# Mutating a minibinder against a UPF0102 protein

Our target is the UPF0102 protein SAMN05660299_02097, from Bacillota.

Target sequence: MKDKELGNLGESLAVKYLRNHGYTILIKNFRTRIGEIDIIAQKNNMIIFIEVKTRISFHYGRPSEAVEYRKQYKLKKVAEGYLTQKNSWNSPCRFDVIEVMAGADKNYRIHHIKNAFIVSY

Starting minibinder: QKLKDNQKLTVSQDDEYVTATLKITPDDGDEENAELQSLYFNLEGDPDDDEDFEENTPFVFDEGVEENLDEYKKIAIKAIKEYLKEQ

Folding the sequences together gives this model.
Amino acid sequence: MKDKELGNLGESLAVKYLRNHGYTILIKNFRTRIGEIDIIAQKNNMIIFIEVKTRISFHYGRPSEAVEYRKQYKLKKVAEGYLTQKNSWNSPCRFDVIEVMAGADKNYRIHHIKNAFIVSY
Amino acid sequence: QKLKDNQKLTVSQDDEYVTATLKITPDDGDEENAELQSLYFNLEGDPDDDEDFEENTPFVFDEGVEENLDEYKKIAIKAIKEYLKEQ
């Protein structure tokens, strides 16, 4: 499977995971001039900005990977764009990571890391 | 296979998938921390063709439920196939 096709599948499975866990999907692939957020979702009036990481390996059983600081800054600026565009600055929000680990036989392990990094506004 | 007391099986359908979800609730009853395992059958696939069924049926599970995955997958597959027969 090509890397682009795997990434698209991982994001699709992350969306399905989120819906099964009671999240509402607000937008996928939200883009600004600065960057992109993979999924923006809502649960209990909280807006959740989600980065999806998709991997192929039987040996990728590591704990959650931290989002690099430069990526965190970019994601915060893109999220600010969303909040301004939707006039939602008063809504609580957080940043999550969803890791999708593709295994054998069409088995996909989801690791949902809530509050993967702290929003400093 | 019989479900345990802390396990609940749900089958639902949307425009793209029939989904069988096994929900495993922790012993203290905290459903927010329940673990979900879901088998997604893509409705464009042919459920009577084993190879096509397998290709169109990703199994998605939460980290931490690796024990008994084969058993849970078999339960979900049976549930999807029974649901499709009843349509």

Nothing here comes from measurement; every structure and every effect on binding is a computed prediction.

## Trial 1: Asp62→Tyr/Glu66→Arg

We compare each trial with the best design so far, the reference, initially our starting binder. We begin with Asp62→Tyr/Glu66→Arg. Asp62, on strand 4, only grazes the target, while loop residue Glu66 forms a salt bridge with target Arg109.

In silico, affinity declines relative to the reference. No reliable pose emerges, but arginine at 66 plausibly turns an attraction into repulsion.

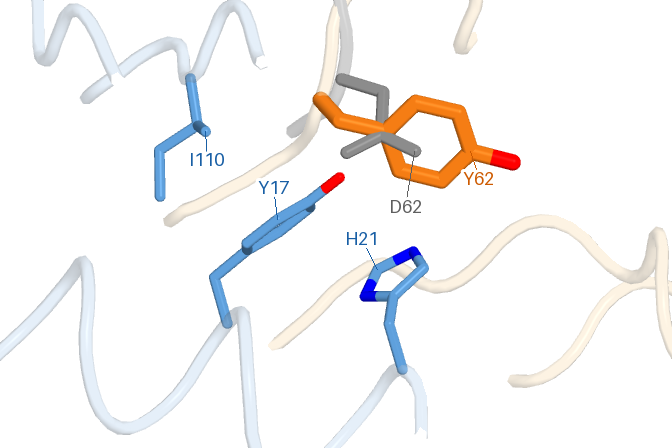
Asp62→Tyr, with the old side chain gray, the new one orange, and target Tyr17, His21 and Ile110 blue. Only one of the repeated predictions is pictured each time, with dashes for its possible hydrogen bonds; the text counts only contacts that most of the models share.

## Trial 2: Tyr40→Pro/Glu63→Asp

Next comes Tyr40→Pro/Glu63→Asp. Tyr40, on strand 3, rests against target Lys16 and hydrogen-bonds to Asn20. Loop residue Glu63 contacts target Arg109 and hydrogen-bonds to His111 and the Ile110 backbone.

With the reference as the baseline, the pair lowers predicted affinity. The binding geometry is uncertain. Proline may disrupt the strand, or the shorter aspartate may fall short of its partners.

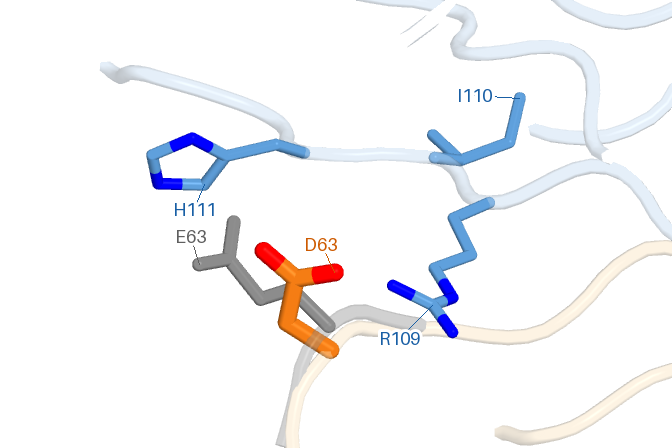
Glu63→Asp beside target Arg109, Ile110 and His111.

## Trial 3: Thr57→Trp/Phe59→Val

Thr57→Trp/Phe59→Val alters strand 4, where Thr57 brushes target Lys106 and Phe59 pairs its backbone with target Lys106 and Tyr108.

Per the model, this probably impairs recognition of the target. We get no dependable pose, and since valine could make the same backbone bonds, the contacts leave the loss unexplained.

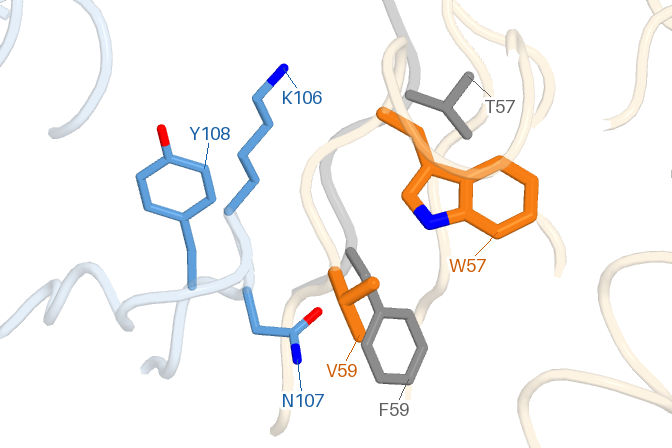
Thr57→Trp/Phe59→Val near target Lys106, Asn107 and Tyr108.

## Trial 4: Tyr40→Gln

Now take a single mutation, Tyr40→Gln, replacing the ring that meets target Lys16 and Asn20.

Computed affinity falls below the reference's, with no trustworthy placement. Glutamine can still hydrogen-bond, so I suspect the ring matters, either for packing or for supporting the binder's sheet.

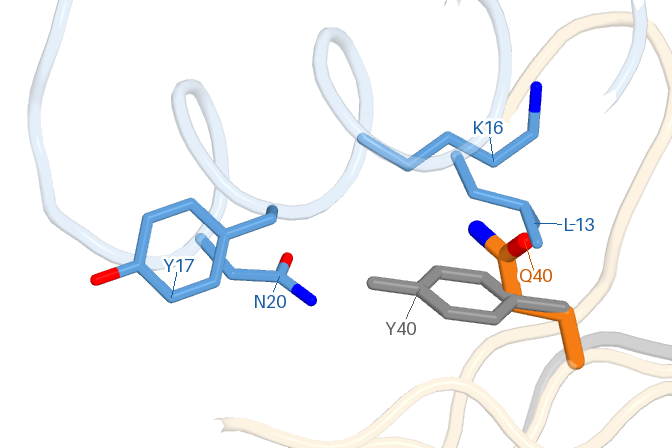
Tyr40→Gln, laid onto the reference pose, with target Leu13, Lys16, Tyr17 and Asn20.

## Trial 5: Ser38→Leu/Glu55→Leu

Ser38→Leu/Glu55→Leu replaces two polar residues. Ser38, on strand 3, hydrogen-bonds to target Asn20, and Glu55, in helix 1, just reaches target Lys106.

Against the reference, the leucines lower predicted affinity. Their contacts are unresolved, though greasy side chains may be poor partners for these polar target groups.

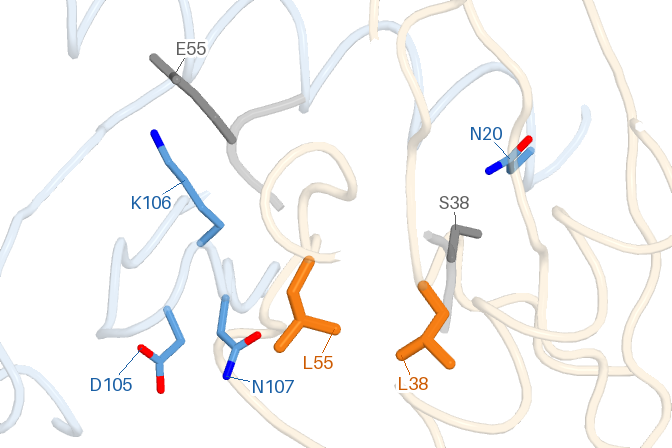
Ser38→Leu/Glu55→Leu, overlaid on the reference pose, with target Asn20, Asp105, Lys106 and Asn107.

## Trial 6: Glu16→Ile/Phe61→Tyr

Consider Glu16→Ile/Phe61→Tyr. The binder's Glu16, in a loop, skims the target's Lys16. Phe61, on strand 4, lies against target Asn107, Tyr108 and Arg109, making backbone bonds to Tyr108 and Ile110.

The model says recognition probably suffers, and it offers no clear pose. Burying a new hydroxyl at 61 could be costly, but we cannot separate the two mutations.

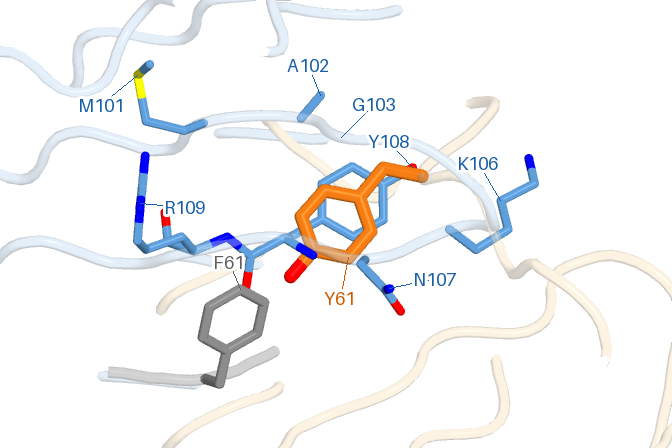
Phe61→Tyr, laid onto the reference pose, with target residues including Asn107, Tyr108 and Arg109.

## Trial 7: Leu36→Ile/Lys73→Arg

Now we try Leu36→Ile/Lys73→Arg. Leu36, on strand 3, sits against target Asn20 and His21. Lys73, in helix 2, hydrogen-bonds to target Asn107 and the Asp105 backbone.

In silico, affinity is on par with the reference, which we keep. Ile36 retains both neighbors, and Arg73 holds only the bond to target Asp105. Preserving hydrophobicity and charge seems sufficient here.

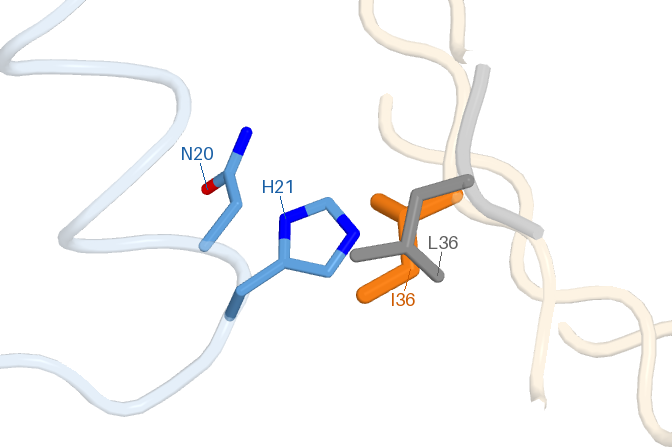
Leu36→Ile beside target Asn20 and His21.

## Trial 8: Leu36→Tyr/Phe59→Asp

Leu36→Tyr/Phe59→Asp revisits the leucine touching target Asn20 and His21, and the phenylalanine backbone-paired with target Lys106 and Tyr108.

Relative to the reference, this reduces predicted affinity, and the complex cannot be placed reliably. Aspartate is a poor strand former and may unsettle the pairing, although the tyrosine could also contribute.

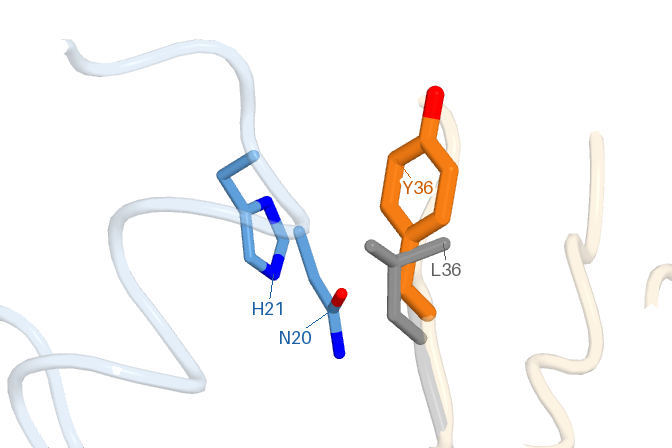
Leu36→Tyr, overlaid on the reference pose, with target Asn20 and His21.

## Trial 9: Pro58→Phe

Pro58→Phe changes a strand 4 residue that leans on target Tyr108.

Per the model, this probably enhances recognition by a large margin, and the variant becomes our reference. Phe58 reaches target Leu13 and Lys16 as well as Tyr108. Elsewhere, Glu55 gains a backbone hydrogen bond to target Lys106, and Asp62 a hydrogen bond to target Tyr17. The ring likely covers hydrophobic surface that proline leaves open, and removing proline may also make the strand more regular.

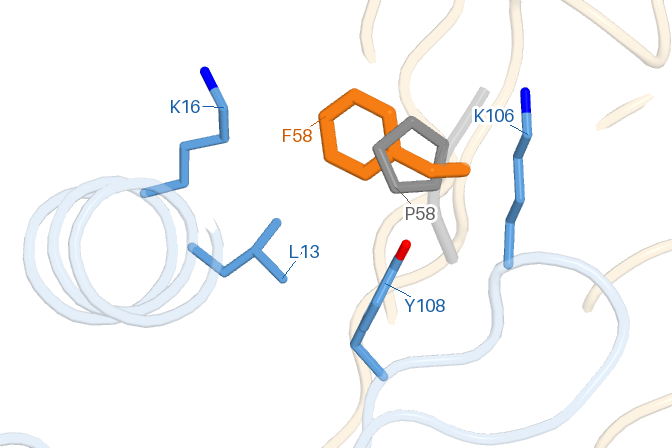
Pro58→Phe among target Leu13, Lys16, Lys106 and Tyr108.

## Trial 10: Phe59→Ile/Asp62→Tyr

Carrying Phe58 forward, we add Phe59→Ile/Asp62→Tyr. Phe59 makes backbone bonds to target Lys106 and Tyr108, while Asp62 now hydrogen-bonds to target Tyr17 and His21.

Computed affinity drops far below the reference's. Ile59 keeps the pairing, and Tyr62 lies against target Tyr17 and Ile110 without either hydrogen bond. Binder Asp14 gains a salt bridge to target Lys16, but Phe61, Glu63 and Lys73 lose contacts with target Tyr108, Arg109 and Asn107, respectively. Either the bulk at 62 or the missing ring at 59 may shift the strand.

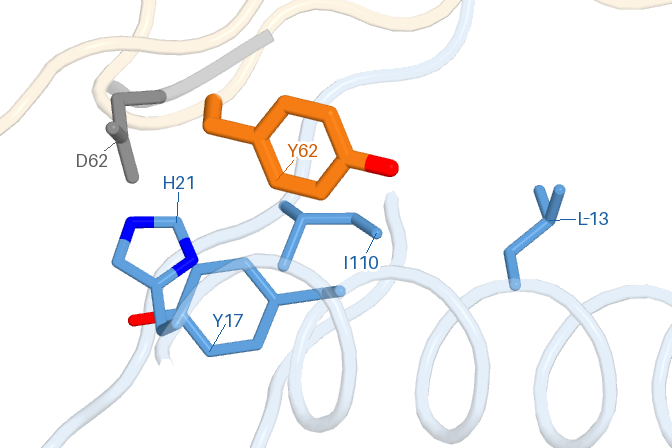
Asp62→Tyr with target Leu13, Tyr17, His21 and Ile110.

## Trial 11: Glu55→Gln/Phe58→Tyr

Next is Glu55→Gln/Phe58→Tyr. Glu55 has its backbone bond to target Lys106, and Phe58 touches target Leu13, Lys16 and Tyr108.

With the reference as the baseline, the pair lowers modelled affinity. Gln55 keeps its bond, Tyr58 meets target Leu9, Lys106 and Tyr108, and Asp62 loses its bond to target Tyr17. The hydroxyl may suit this largely hydrophobic patch poorly, or removing a negative charge near target Lys106 may cost some attraction.

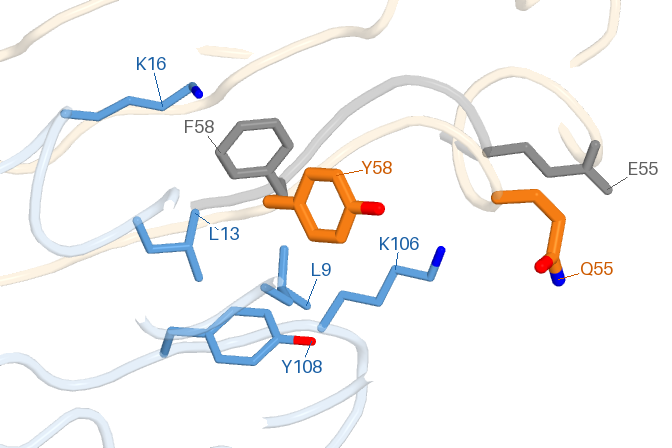
Glu55→Gln/Phe58→Tyr with target Leu9, Leu13, Lys16, Lys106 and Tyr108.

## Trial 12: Asp5→Glu/Glu35→Ser

Asp5→Glu/Glu35→Ser changes a loop residue and a strand 3 residue, neither in lasting contact with the target.

According to the model, recognition probably improves, so both mutations join the reference. Neither new residue engages the target steadily, and Asp62 even loses its hydrogen bonds to target Tyr17 and His21. The contacts do not explain this gain.

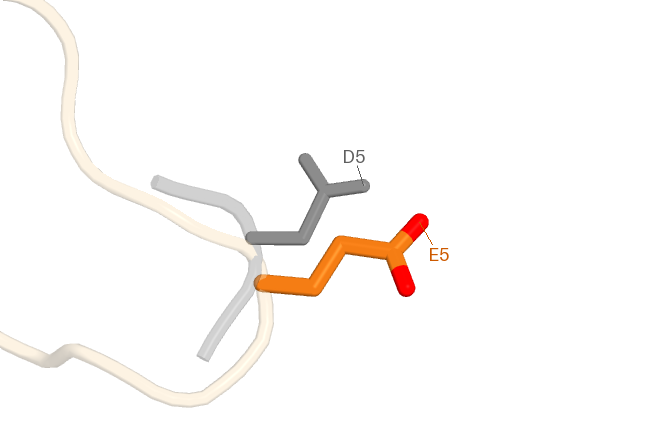
Asp5→Glu, with no target residue close enough to draw.

## Trial 13: Tyr40→Gln/Thr57→Gly

In Tyr40→Gln/Thr57→Gly, we replace the tyrosine that meets target Lys16 and Asn20 and the threonine that grazes target Lys106.

In silico, affinity declines sharply from the reference, and no convincing pose appears. Tyr40→Gln is already unfavorable alone in trial 4, and a flexible glycine may additionally loosen strand 4.

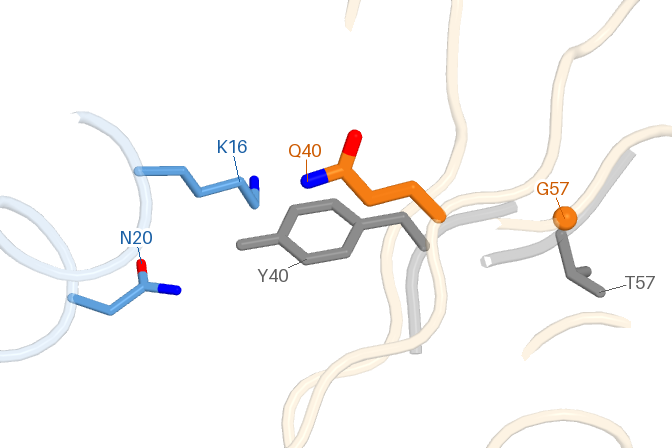
Tyr40→Gln/Thr57→Gly with target Lys16 and Asn20.

## Trial 14: Thr19→Glu/Leu36→Phe

We turn to Thr19→Glu/Leu36→Phe. Thr19, on strand 2, has no consistent target partner, while Leu36 touches target Asn20 and His21.

Against the reference, the pair raises predicted affinity, and we carry both forward. Glu19 forms a salt bridge with target Lys16, and Phe36 keeps the leucine's neighbors. Val60 gains packing against target Leu13 and Tyr108, and Asp62 against target Tyr17. Meanwhile, Ser38 and Tyr40 release target Asn20, and Tyr40 leaves target Lys16. Charge pairing and a broader ring may both help; neither is tested alone.

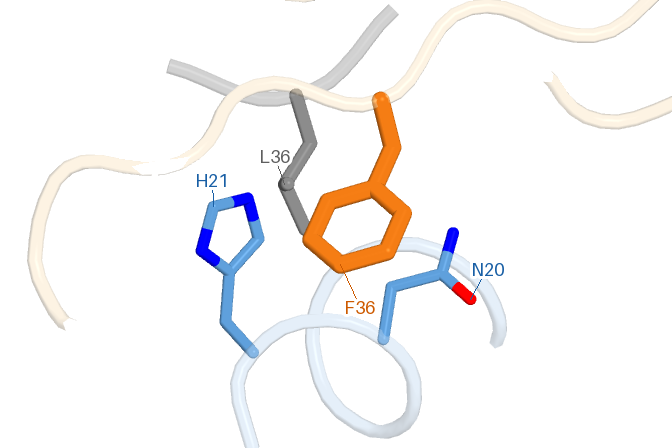
Leu36→Phe beside target Asn20 and His21.

## Trial 15: Phe36→Ala/Lys73→Ala

Phe36→Ala/Lys73→Ala shortens the side chain lying on target Asn20 and His21 and the one hydrogen-bonded to target Asn107.

Per the model, this probably impairs recognition severely. Ala36 scarcely reaches its neighbors, and Ala73 makes no stable contact. Glu19 also loses its salt bridge, although Tyr40 and Phe58 pick up target Lys16 and Leu13, respectively. Alanine is presumably too short at one or both positions.

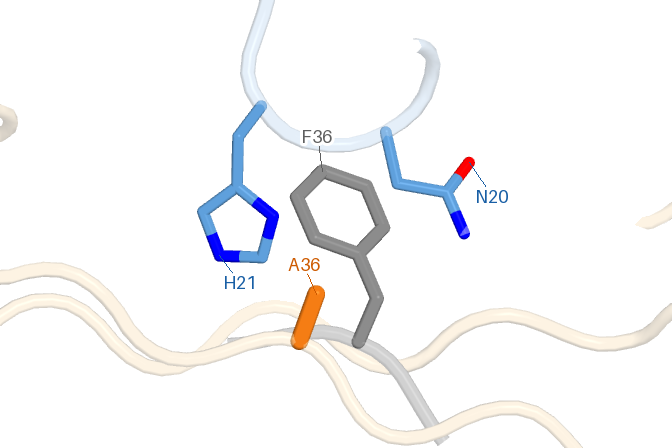
Phe36→Ala beside target Asn20 and His21.

## Trial 16: Asn56→Ala/Asp62→Glu

Here we make Asn56→Ala/Asp62→Glu. Asn56, in helix 1, brushes target Lys106. In this reference, Asp62 rests on target Tyr17 and hydrogen-bonds to His21.

Computed affinity is about level with the reference, which stays. Ala56 has no steady partner, Glu62 preserves both interactions and adds packing against target His21, and Val60 loses target Tyr108. Either acid seems able to serve at 62.

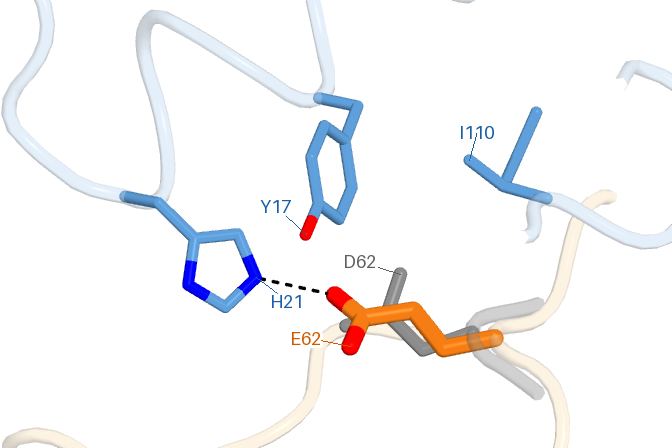
Asp62→Glu with target Tyr17, His21 and Ile110.

## The resulting design and what this target wants

Our best design comes from trial 14 and carries Asp5→Glu/Thr19→Glu/Glu35→Ser/Leu36→Phe/Pro58→Phe. It is predicted to bind far better than the start, with a confidently modelled interface.

Final sequence: QKLKENQKLTVSQDDEYVEATLKITPDDGDEENASFQSLYFNLEGDPDDDEDFEENTFFVFDEGVEENLDEYKKIAIKAIKEYLKEQ

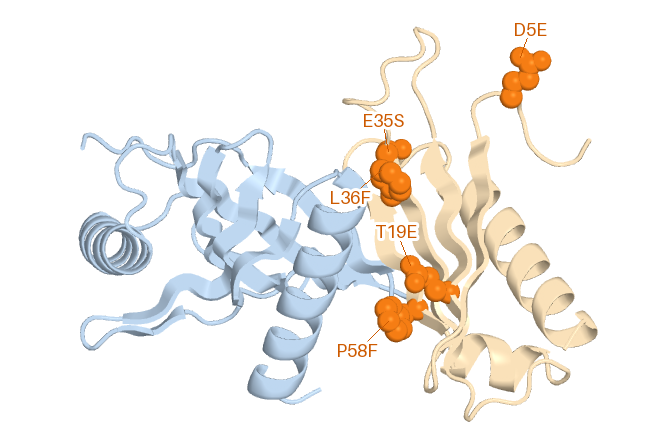
The whole final complex, with the target pale blue, the binder pale orange and side chains that differ from the start as orange spheres.

The predictions favor a binder whose residues 59, 61 and 63 pair backbone to backbone with target Lys106, Tyr108 and Ile110. Hydrophobic side chains suit positions 58 to 61. Phe58 is the one isolated gain, finally touching target Leu9, Lys106 and Tyr108, while Val60 covers target Leu13, Tyr108 and Ile110.

Around that core, the model favors a sizable hydrophobic residue at 36 against target Asn20 and His21, an acid at 62, and lysine or arginine at 73. Binder Glu19, Glu32 and Glu66 meet the positive charges of target Lys16, Lys43 and Arg109, respectively.

The predictions argue against glutamine or proline in place of Tyr40, and against losing the ring at 59, tyrosine at 58, 61 or 62, reversing the charge at 66, or alanines at 36 and 73. Apart from Tyr40→Gln, those warnings come from paired mutations, so we should hold each one loosely.